Q: The target is a Pseudomonas phage tail assembly chaperone: MDVFVQFADDAQARVVAEFSGPQDPEFYPHQAQLDANDARYMAFIALIGDLKEGGPALAERIWRDGEITRLSWLRDRHRDQLEIGVEPTLPAEQFNTLLVFLQALRDWPQSAAFPDTSARPVPPEFLEQMRGEQ

The starting minibinder is: RLSRRIALTARRALEGLESNDADADEHFDSYLESIDEDSIVYKEEDGNTTIIVFKDKNGNDLVLVAIRHDGKVKFAIIEVEQ

Predicted starting complex, target first:
Amino acid sequence: MDVFVQFADDAQARVVAEFSGPQDPEFYPHQAQLDANDARYMAFIALIGDLKEGGPALAERIWRDGEITRLSWLRDRHRDQLEIGVEPTLPAEQFNTLLVFLQALRDWPQSAAFPDTSARPVPPEFLEQMRGEQ
Amino acid sequence: RLSRRIALTARRALEGLESNDADADEHFDSYLESIDEDSIVYKEEDGNTTIIVFKDKNGNDLVLVAIRHDGKVKFAIIEVEQ
Repeated sequence: MDVFVQFADDAQARVVAEFSGPQDPEFYPHQAQLDANDARYMAFIALIGDLKEGGPALAERIWRDGEITRLSWLRDRHRDQLEIGVEPTLPAEQFNTLLVFLQALRDWPQSAAFPDTSARPVPPEFLEQMRGEQ
Repeated sequence: RLSRRIALTARRALEGLESNDADADEHFDSYLESIDEDSIVYKEEDGNTTIIVFKDKNGNDLVLVAIRHDGKVKFAIIEVEQ
């Protein structure tokens, strides 16, 4: 689940807000956490984007943002481990592969294939194994 | 410049952000990069606070608010109720 939203009502059919995190339900009833690919969230952001790029481009930017956020703790942990002089959990080769993938994510909006979902940067196998551990 | 309903929506959103601990810097930047400049009806940046009021493709008013705190951004983007 990547996005925090408010629905218009208990029917949960229409997203009317997004937040960076959970809000007080007294202020904002009908909150939920959704995957950024949820059709109701995609319908909300489709109304916002630049007419020339359209909703798919904003959706791909949001996906990219979610991937960077999801993986940034691995980069931070590795750098903290190096700074305090402990052996990093990730082998140096996997850390370098992570950095290459994070940079590919940052560059995704400049790719000629953007916003084609089938042309997304491909995550390294060890990162996919970590996603499956949920 | 802003209607009372829009101004109250923005103020309430800012109060909510101040009372909660959340961050999603990259989502905020994606919204900033994607909002059609011609759809913006009000924009205010004051130190750590950003308020943008804009129209969606259906003509609904939306309010984007953000607070920067300790290098992180808390934000809300909210459709204004009619």

A: All structures and binding changes here are computed predictions, not laboratory measurements.

Q: Is a binder mutant with Glu26 to Asp and His27 to Tyr likely to gain or lose affinity?

A: Likely to lose a great deal. In the parent sequence, Glu26 hydrogen-bonds to target Thr69, while His27 bonds to target Glu18 and rests against Ile62. The mutant cannot be placed reliably, so neither mutation can be singled out.

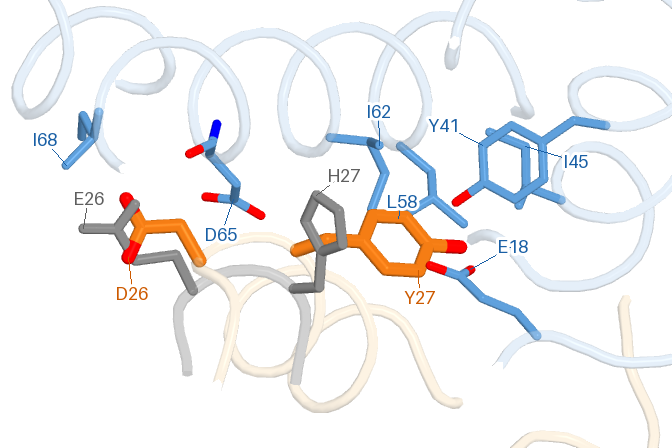
Glu26 to Asp and His27 to Tyr, overlaid on the parent pose near target Glu18 and Ile62, with old side chains gray, new ones orange and target residues blue. Throughout, dashed lines are the polar contacts of just the one model drawn; the discussion ignores those that don't recur across predictions.

Q: With Asn20 to Glu and Glu79 to Arg, is predicted binding stronger or weaker?

A: Neither; about equal, so the parent sequence stays. Loop residue 20 gains hydrogen bonds to target Ser20, Gly21 and Gln23, but residue 79 trades its salt bridge with target Arg14 for a like-charge pairing. The effects may cancel.

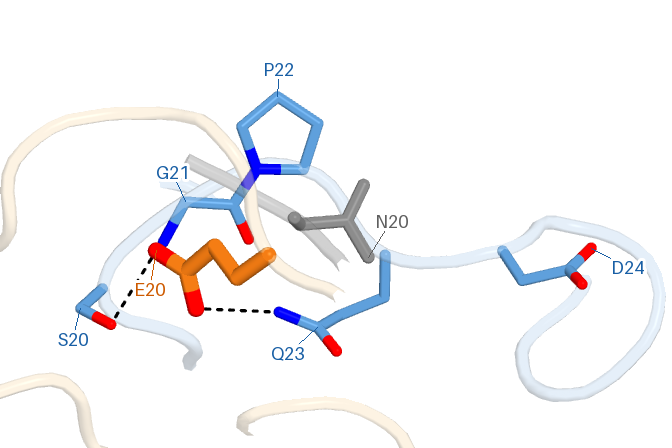
Asn20 to Glu beside target Ser20, Gly21 and Gln23.

Q: Are Leu17 to Pro and Lys57 to Ser harmful or helpful to the complex?

A: Very harmful in the prediction, which finds no dependable binding mode. Leu17 only grazes the target, but proline may disrupt the binder's first helix. Serine probably cannot match Lys57's packing against target Leu47 and Leu51.

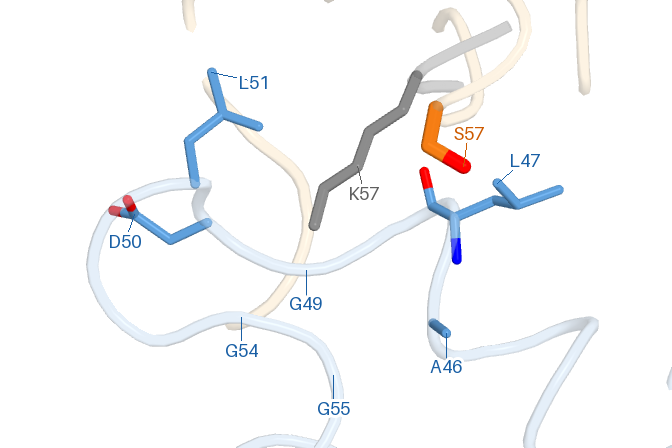
Lys57 to Ser, overlaid on the parent pose near target Leu47 and Leu51.

Q: True or false: Ile35 to Val with Lys57 to Thr weakens binding.

A: True, predicted binding is far weaker, and the docking is uncertain. Both loop side chains shorten. Ile35 only brushes target Ile48, so Lys57's closer packing may be the greater loss.

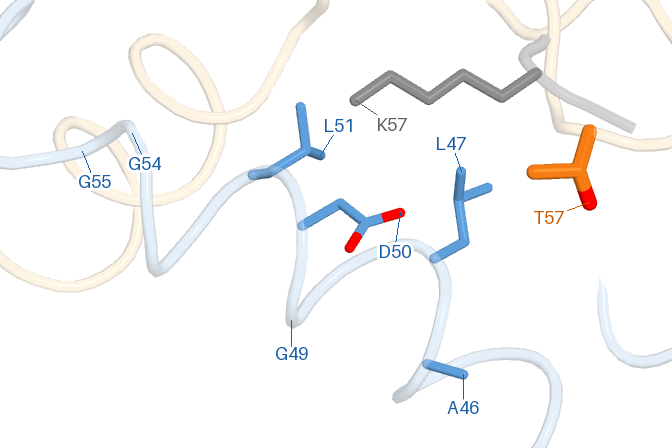
Lys57 to Thr near target Leu47 and Leu51.

Q: Is Leu17 to Gln with Asn20 to Arg affinity-enhancing, affinity-reducing or affinity-neutral?

A: Predicted to be sharply affinity-reducing, with no trustworthy placement. Both original residues lightly touch target Gln23, and such marginal contacts do not explain the drop.

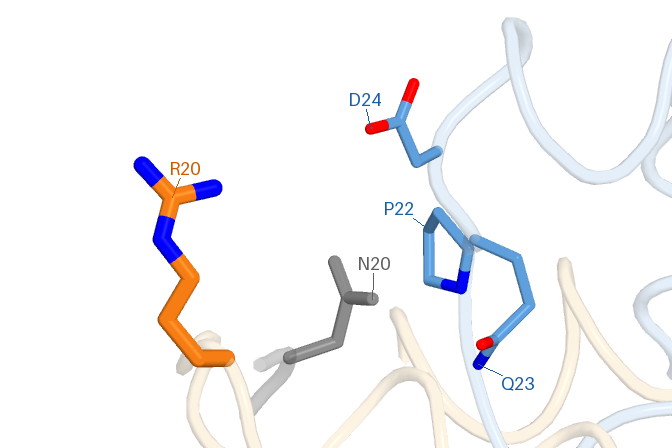
Asn20 to Arg, overlaid on the parent pose near target Pro22, Gln23 and Asp24.

Q: Would the binder gain or lose affinity with Asp23 to Gln, Asp56 to Tyr, Lys74 to Tyr and Glu79 to Asp?

A: It is likely to lose heavily, and no convincing complex emerges. Asp56 originally lies against target Leu47, where tyrosine may be too bulky. A shorter acid at binder position 79 might also struggle to reach target Arg14.

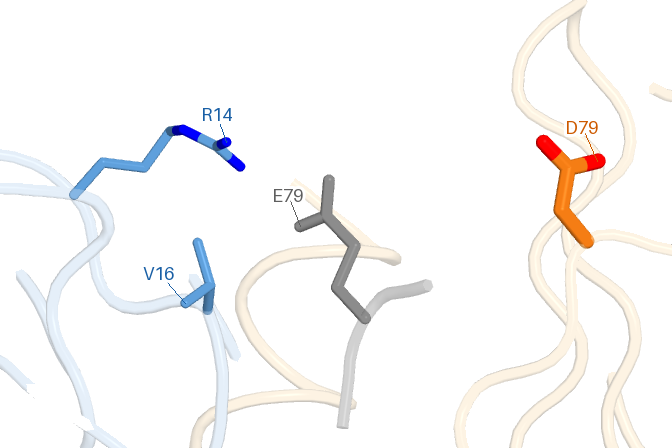
Glu79 to Asp, overlaid on the parent pose near target Arg14 and Val16.

Q: Stronger or weaker with Gly16 to Glu and Leu62 to Trp?

A: Predicted stronger, and this becomes the parent sequence. On the binder's third strand, Trp62 keeps leucine's contacts with target Phe44 and Ile48 and also reaches Val16, plausibly covering this hydrophobic patch better. Glu16 adds packing against target Phe27 and Tyr28, despite the nearby negative Asp24. Either mutation could be responsible. Binder His27 meanwhile loses its bond to target Glu18.

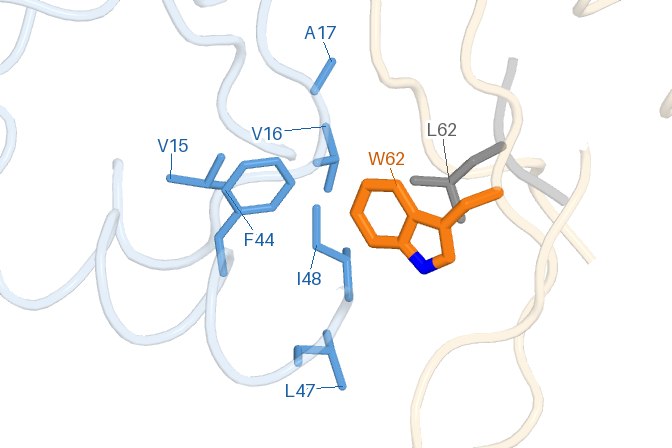
Leu62 to Trp among target Val16, Phe44 and Ile48.

Q: Do Ser30 to Tyr, Phe54 to Met, Lys55 to Glu and Ile78 to Pro help or harm?

A: They are predicted to do severe harm, leaving the binder's placement unresolved. Phe54 normally contacts target Ile48, and Ile78 meets target Ala17, Phe19 and Tyr28. Proline may distort the binder's fourth strand, which pairs with the target backbone, though the other mutations could contribute.

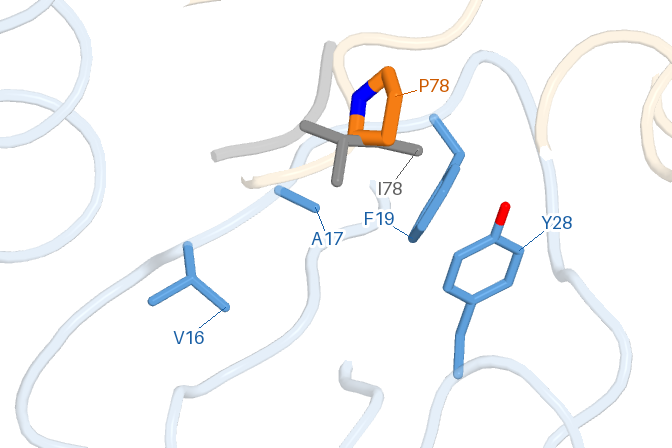
Ile78 to Pro, overlaid on the parent pose near target Ala17, Phe19 and Tyr28.

Q: True or false: His27 to Lys with Phe75 to Lys makes a weaker binder.

A: True, it is modelled as far weaker. Lys27 gains contacts with target Met1 and Ile62. Lys75 keeps the backbone bonds to target Ser20 and forms a salt bridge with Glu18, but the ring's packing across target Glu18, Phe19 and Ser20 disappears. Charge pairing seems a poor substitute for that broad surface.

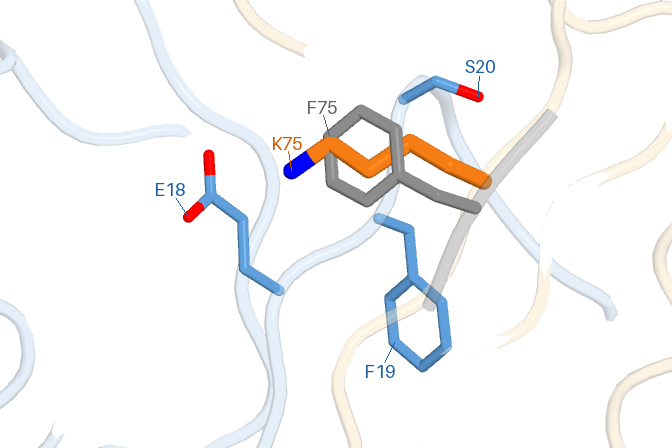
Phe75 to Lys beside target Glu18, Phe19 and Ser20.

Q: How would you categorise Ser19 to Lys, His27 to Arg, Ser39 to Arg and Asn58 to Leu together?

A: Predicted to be affinity-enhancing, and all four join the parent sequence. These positions previously made little or no contact. Now Arg27 lies against target Met1, Arg39 hydrogen-bonds to the backbone of target Ile48, Leu58 makes hydrophobic contact with target Leu47, and Lys19 skims target Phe27. Binder Glu33 also gains a salt bridge to target Arg61, and binder Ser34 a backbone bond to target Asp50. No single mutation can take the credit.

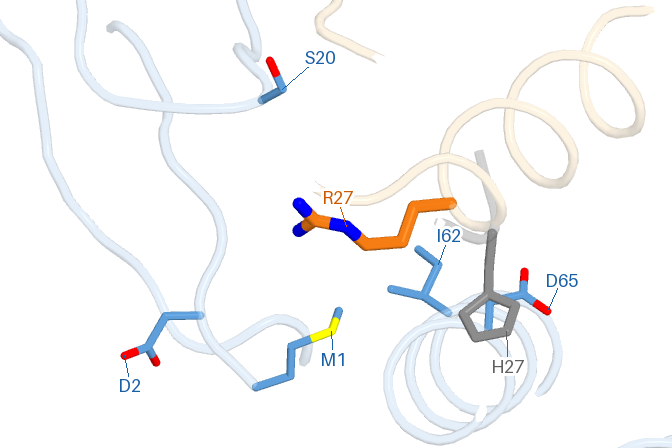
His27 to Arg near target Met1 and Asp2, with the old binder overlaid on the new pose.

Q: Is affinity likely to rise or fall with Tyr31 to His and Val73 to Ala?

A: Likely to fall. On the binder's second helix, histidine keeps the hydrogen bond to target Glu18, but loses tyrosine's bond to target Tyr41 and its packing against Glu18 and Ile45. The smaller ring may fill this site poorly, although Ala73, with only faint target contact, could affect the fold.

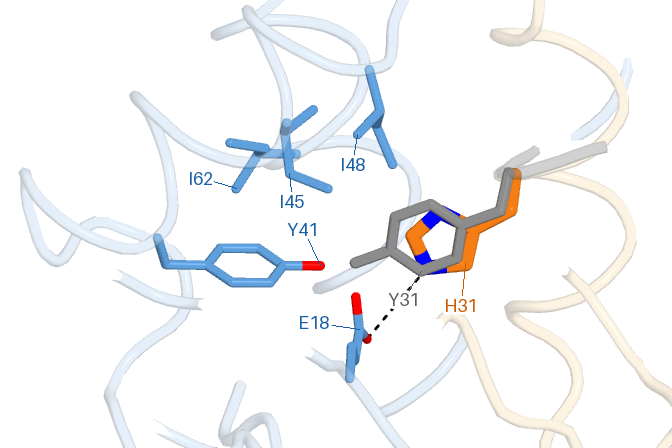
Tyr31 to His among target Glu18, Tyr41 and Ile45.

Q: Is binding stronger or weaker with Glu26 to Arg and Asp36 to Pro?

A: Predicted weaker. The original acids sit near target Asp65 and Asp50 respectively, so replacing them should ease repulsion. However, Arg26 finds no lasting partner and gives up packing against target Ile68, while Pro36 may constrain its loop unfavourably.

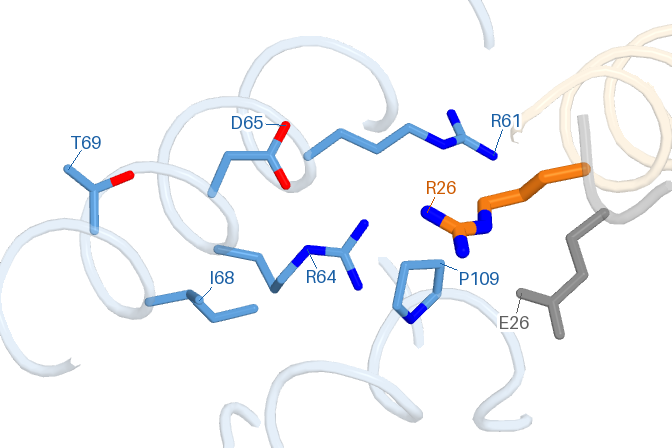
Glu26 to Arg near target Asp65, Ile68 and Thr69.

Q: Harmful or helpful: Arg27 to Tyr with Asp56 to Asn?

A: Harmful, by the prediction. Residue 27 switches from target Met1 to Ile62 and Asp65, while Asn56 still touches target Leu47 and Ile48. The cost may lie elsewhere: the bonds to target Arg61 and Asp50 disappear, as does binder Ile77's contact with target Ile48.

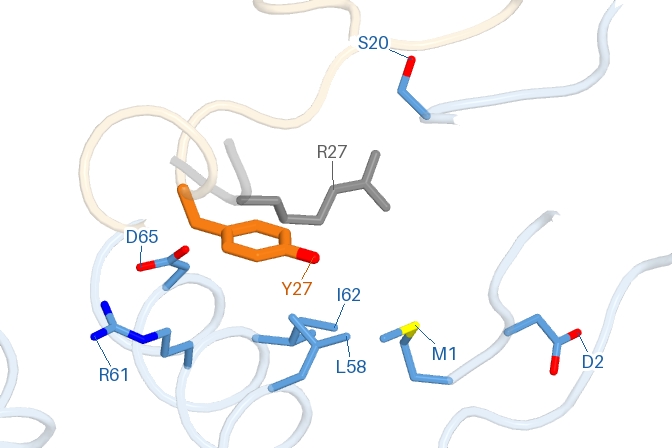
Arg27 to Tyr near target Met1, Ile62 and Asp65.

Q: True or false: Asp56 to Glu with Lys57 to His weakens binding.

A: True, it is expected to be much weaker, with no reliable docking. Both original residues lie against target Leu47, and Lys57 also bonds to its backbone. This binder segment may need a close fit that preserving the acid's charge cannot ensure.

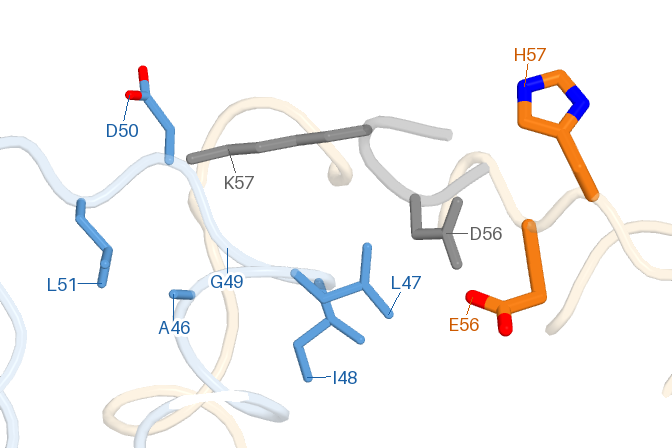
Asp56 to Glu and Lys57 to His, overlaid on the parent pose near target Leu47 and Ile48.

Q: Which affinity category fits Ala13 to Arg with Ala24 to Thr?

A: Affinity-reducing, as computed. Arg13 packs more closely against target Tyr28, but neighbouring binder Arg12 leaves target Phe27, and the salt bridge to target Arg61 goes. Thr24 loses a light touch on target Thr69. These losses may outweigh the added contacts.

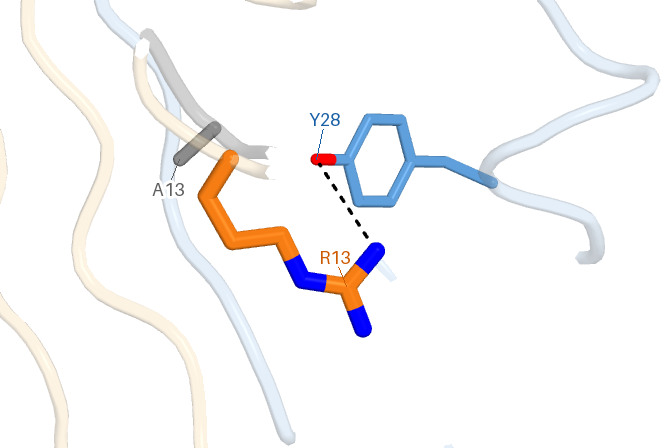
Ala13 to Arg beside target Tyr28.

Q: Does the mutant with Ser30 to Pro and Glu33 to Pro gain or lose affinity?

A: Likely neither; predicted affinity holds, and the parent sequence stays. Ser30's hydrogen bond to target Asp65 and Glu33's salt bridge to target Arg61 vanish, along with binder Tyr31's bonds to target Glu18 and Tyr41. The contacts do not explain this tolerance of two prolines in a helix.

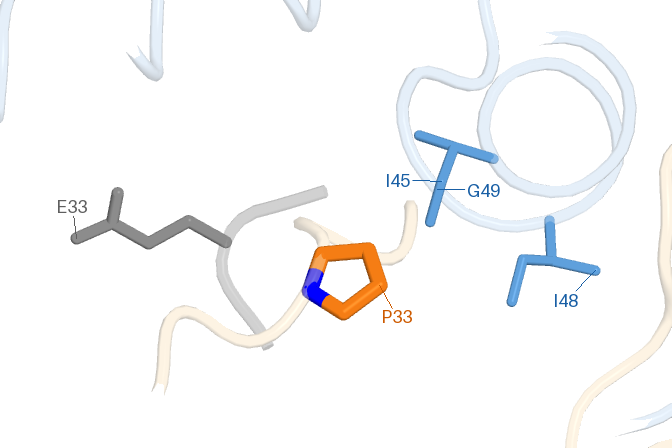
Glu33 to Pro near target Ile45, Ile48 and Gly49, with the old binder overlaid on the new pose.

Q: Stronger or weaker with Ala24 to Thr, Asp25 to Gln, Ser34 to Thr and Ala76 to Tyr?

A: Predicted far weaker. Tyr76 keeps alanine's contact with target Phe19 and adds a bond to Gln23, but the binder shifts. Residue 34 trades its backbone bond with target Asp50 for contact with target Leu58, and residues 24 and 25 leave target Thr69. Tyrosine's bulk could drive the shift, though no mutant isolates it.

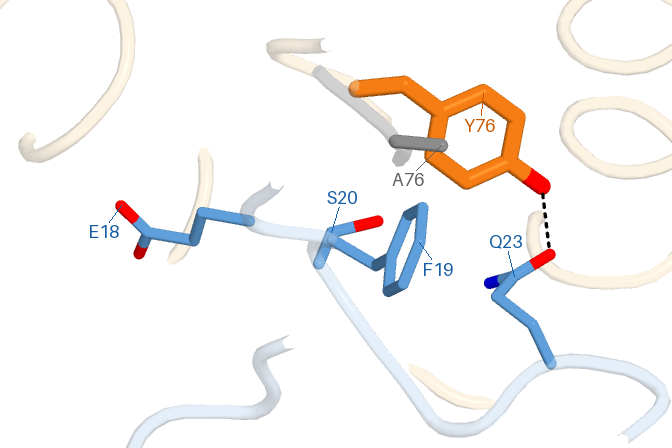
Ala76 to Tyr beside target Phe19 and Gln23.

Q: Which design is best overall?

A: The predictions favour the parent sequence carrying Gly16 to Glu, Ser19 to Lys, His27 to Arg, Ser39 to Arg, Asn58 to Leu and Leu62 to Trp: RLSRRIALTARRALEELEKNDADADERFDSYLESIDEDRIVYKEEDGNTTIIVFKDKLGNDWVLVAIRHDGKVKFAIIEVEQ

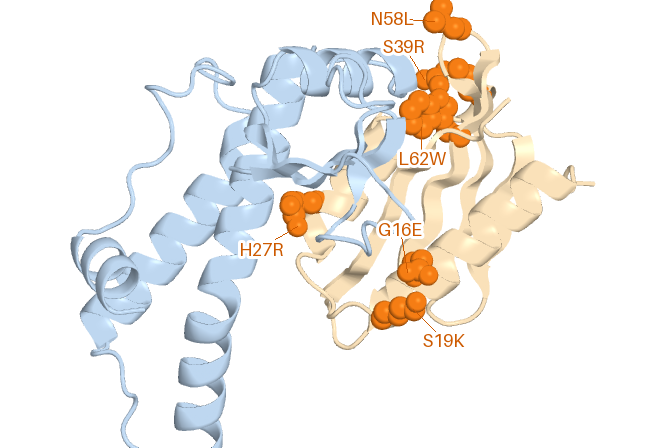
The final complex, with the target pale blue, the binder pale orange and side chains that differ from the start as orange spheres.

Q: What does this target want from a binder?

A: The predictions favour a binder strand, residues 75 to 79, paired with the backbone of target Val16, Glu18 and Ser20. It carries an aromatic ring at 75, a small residue at 76, isoleucines at 77 and 78, and glutamate at 79 facing target Arg14. The target's hydrophobic Phe44, Leu47 and Ile48 suit binder Phe54, Leu58 and Trp62, flanked by Asp56 and Lys57. Binder Tyr31 covers target Ile45, while long polar side chains at binder positions 16, 27 and 39 extend the interface.

Because mutations come in groups, individual preferences remain inferences. The predictions discourage replacing binder Asp56, Lys57, Phe75 or Tyr31, adding bulk at 76, or putting proline in the pairing strand. The salt bridge to target Arg61 appears dispensable, and better charge pairing does not seem to repay lost packing.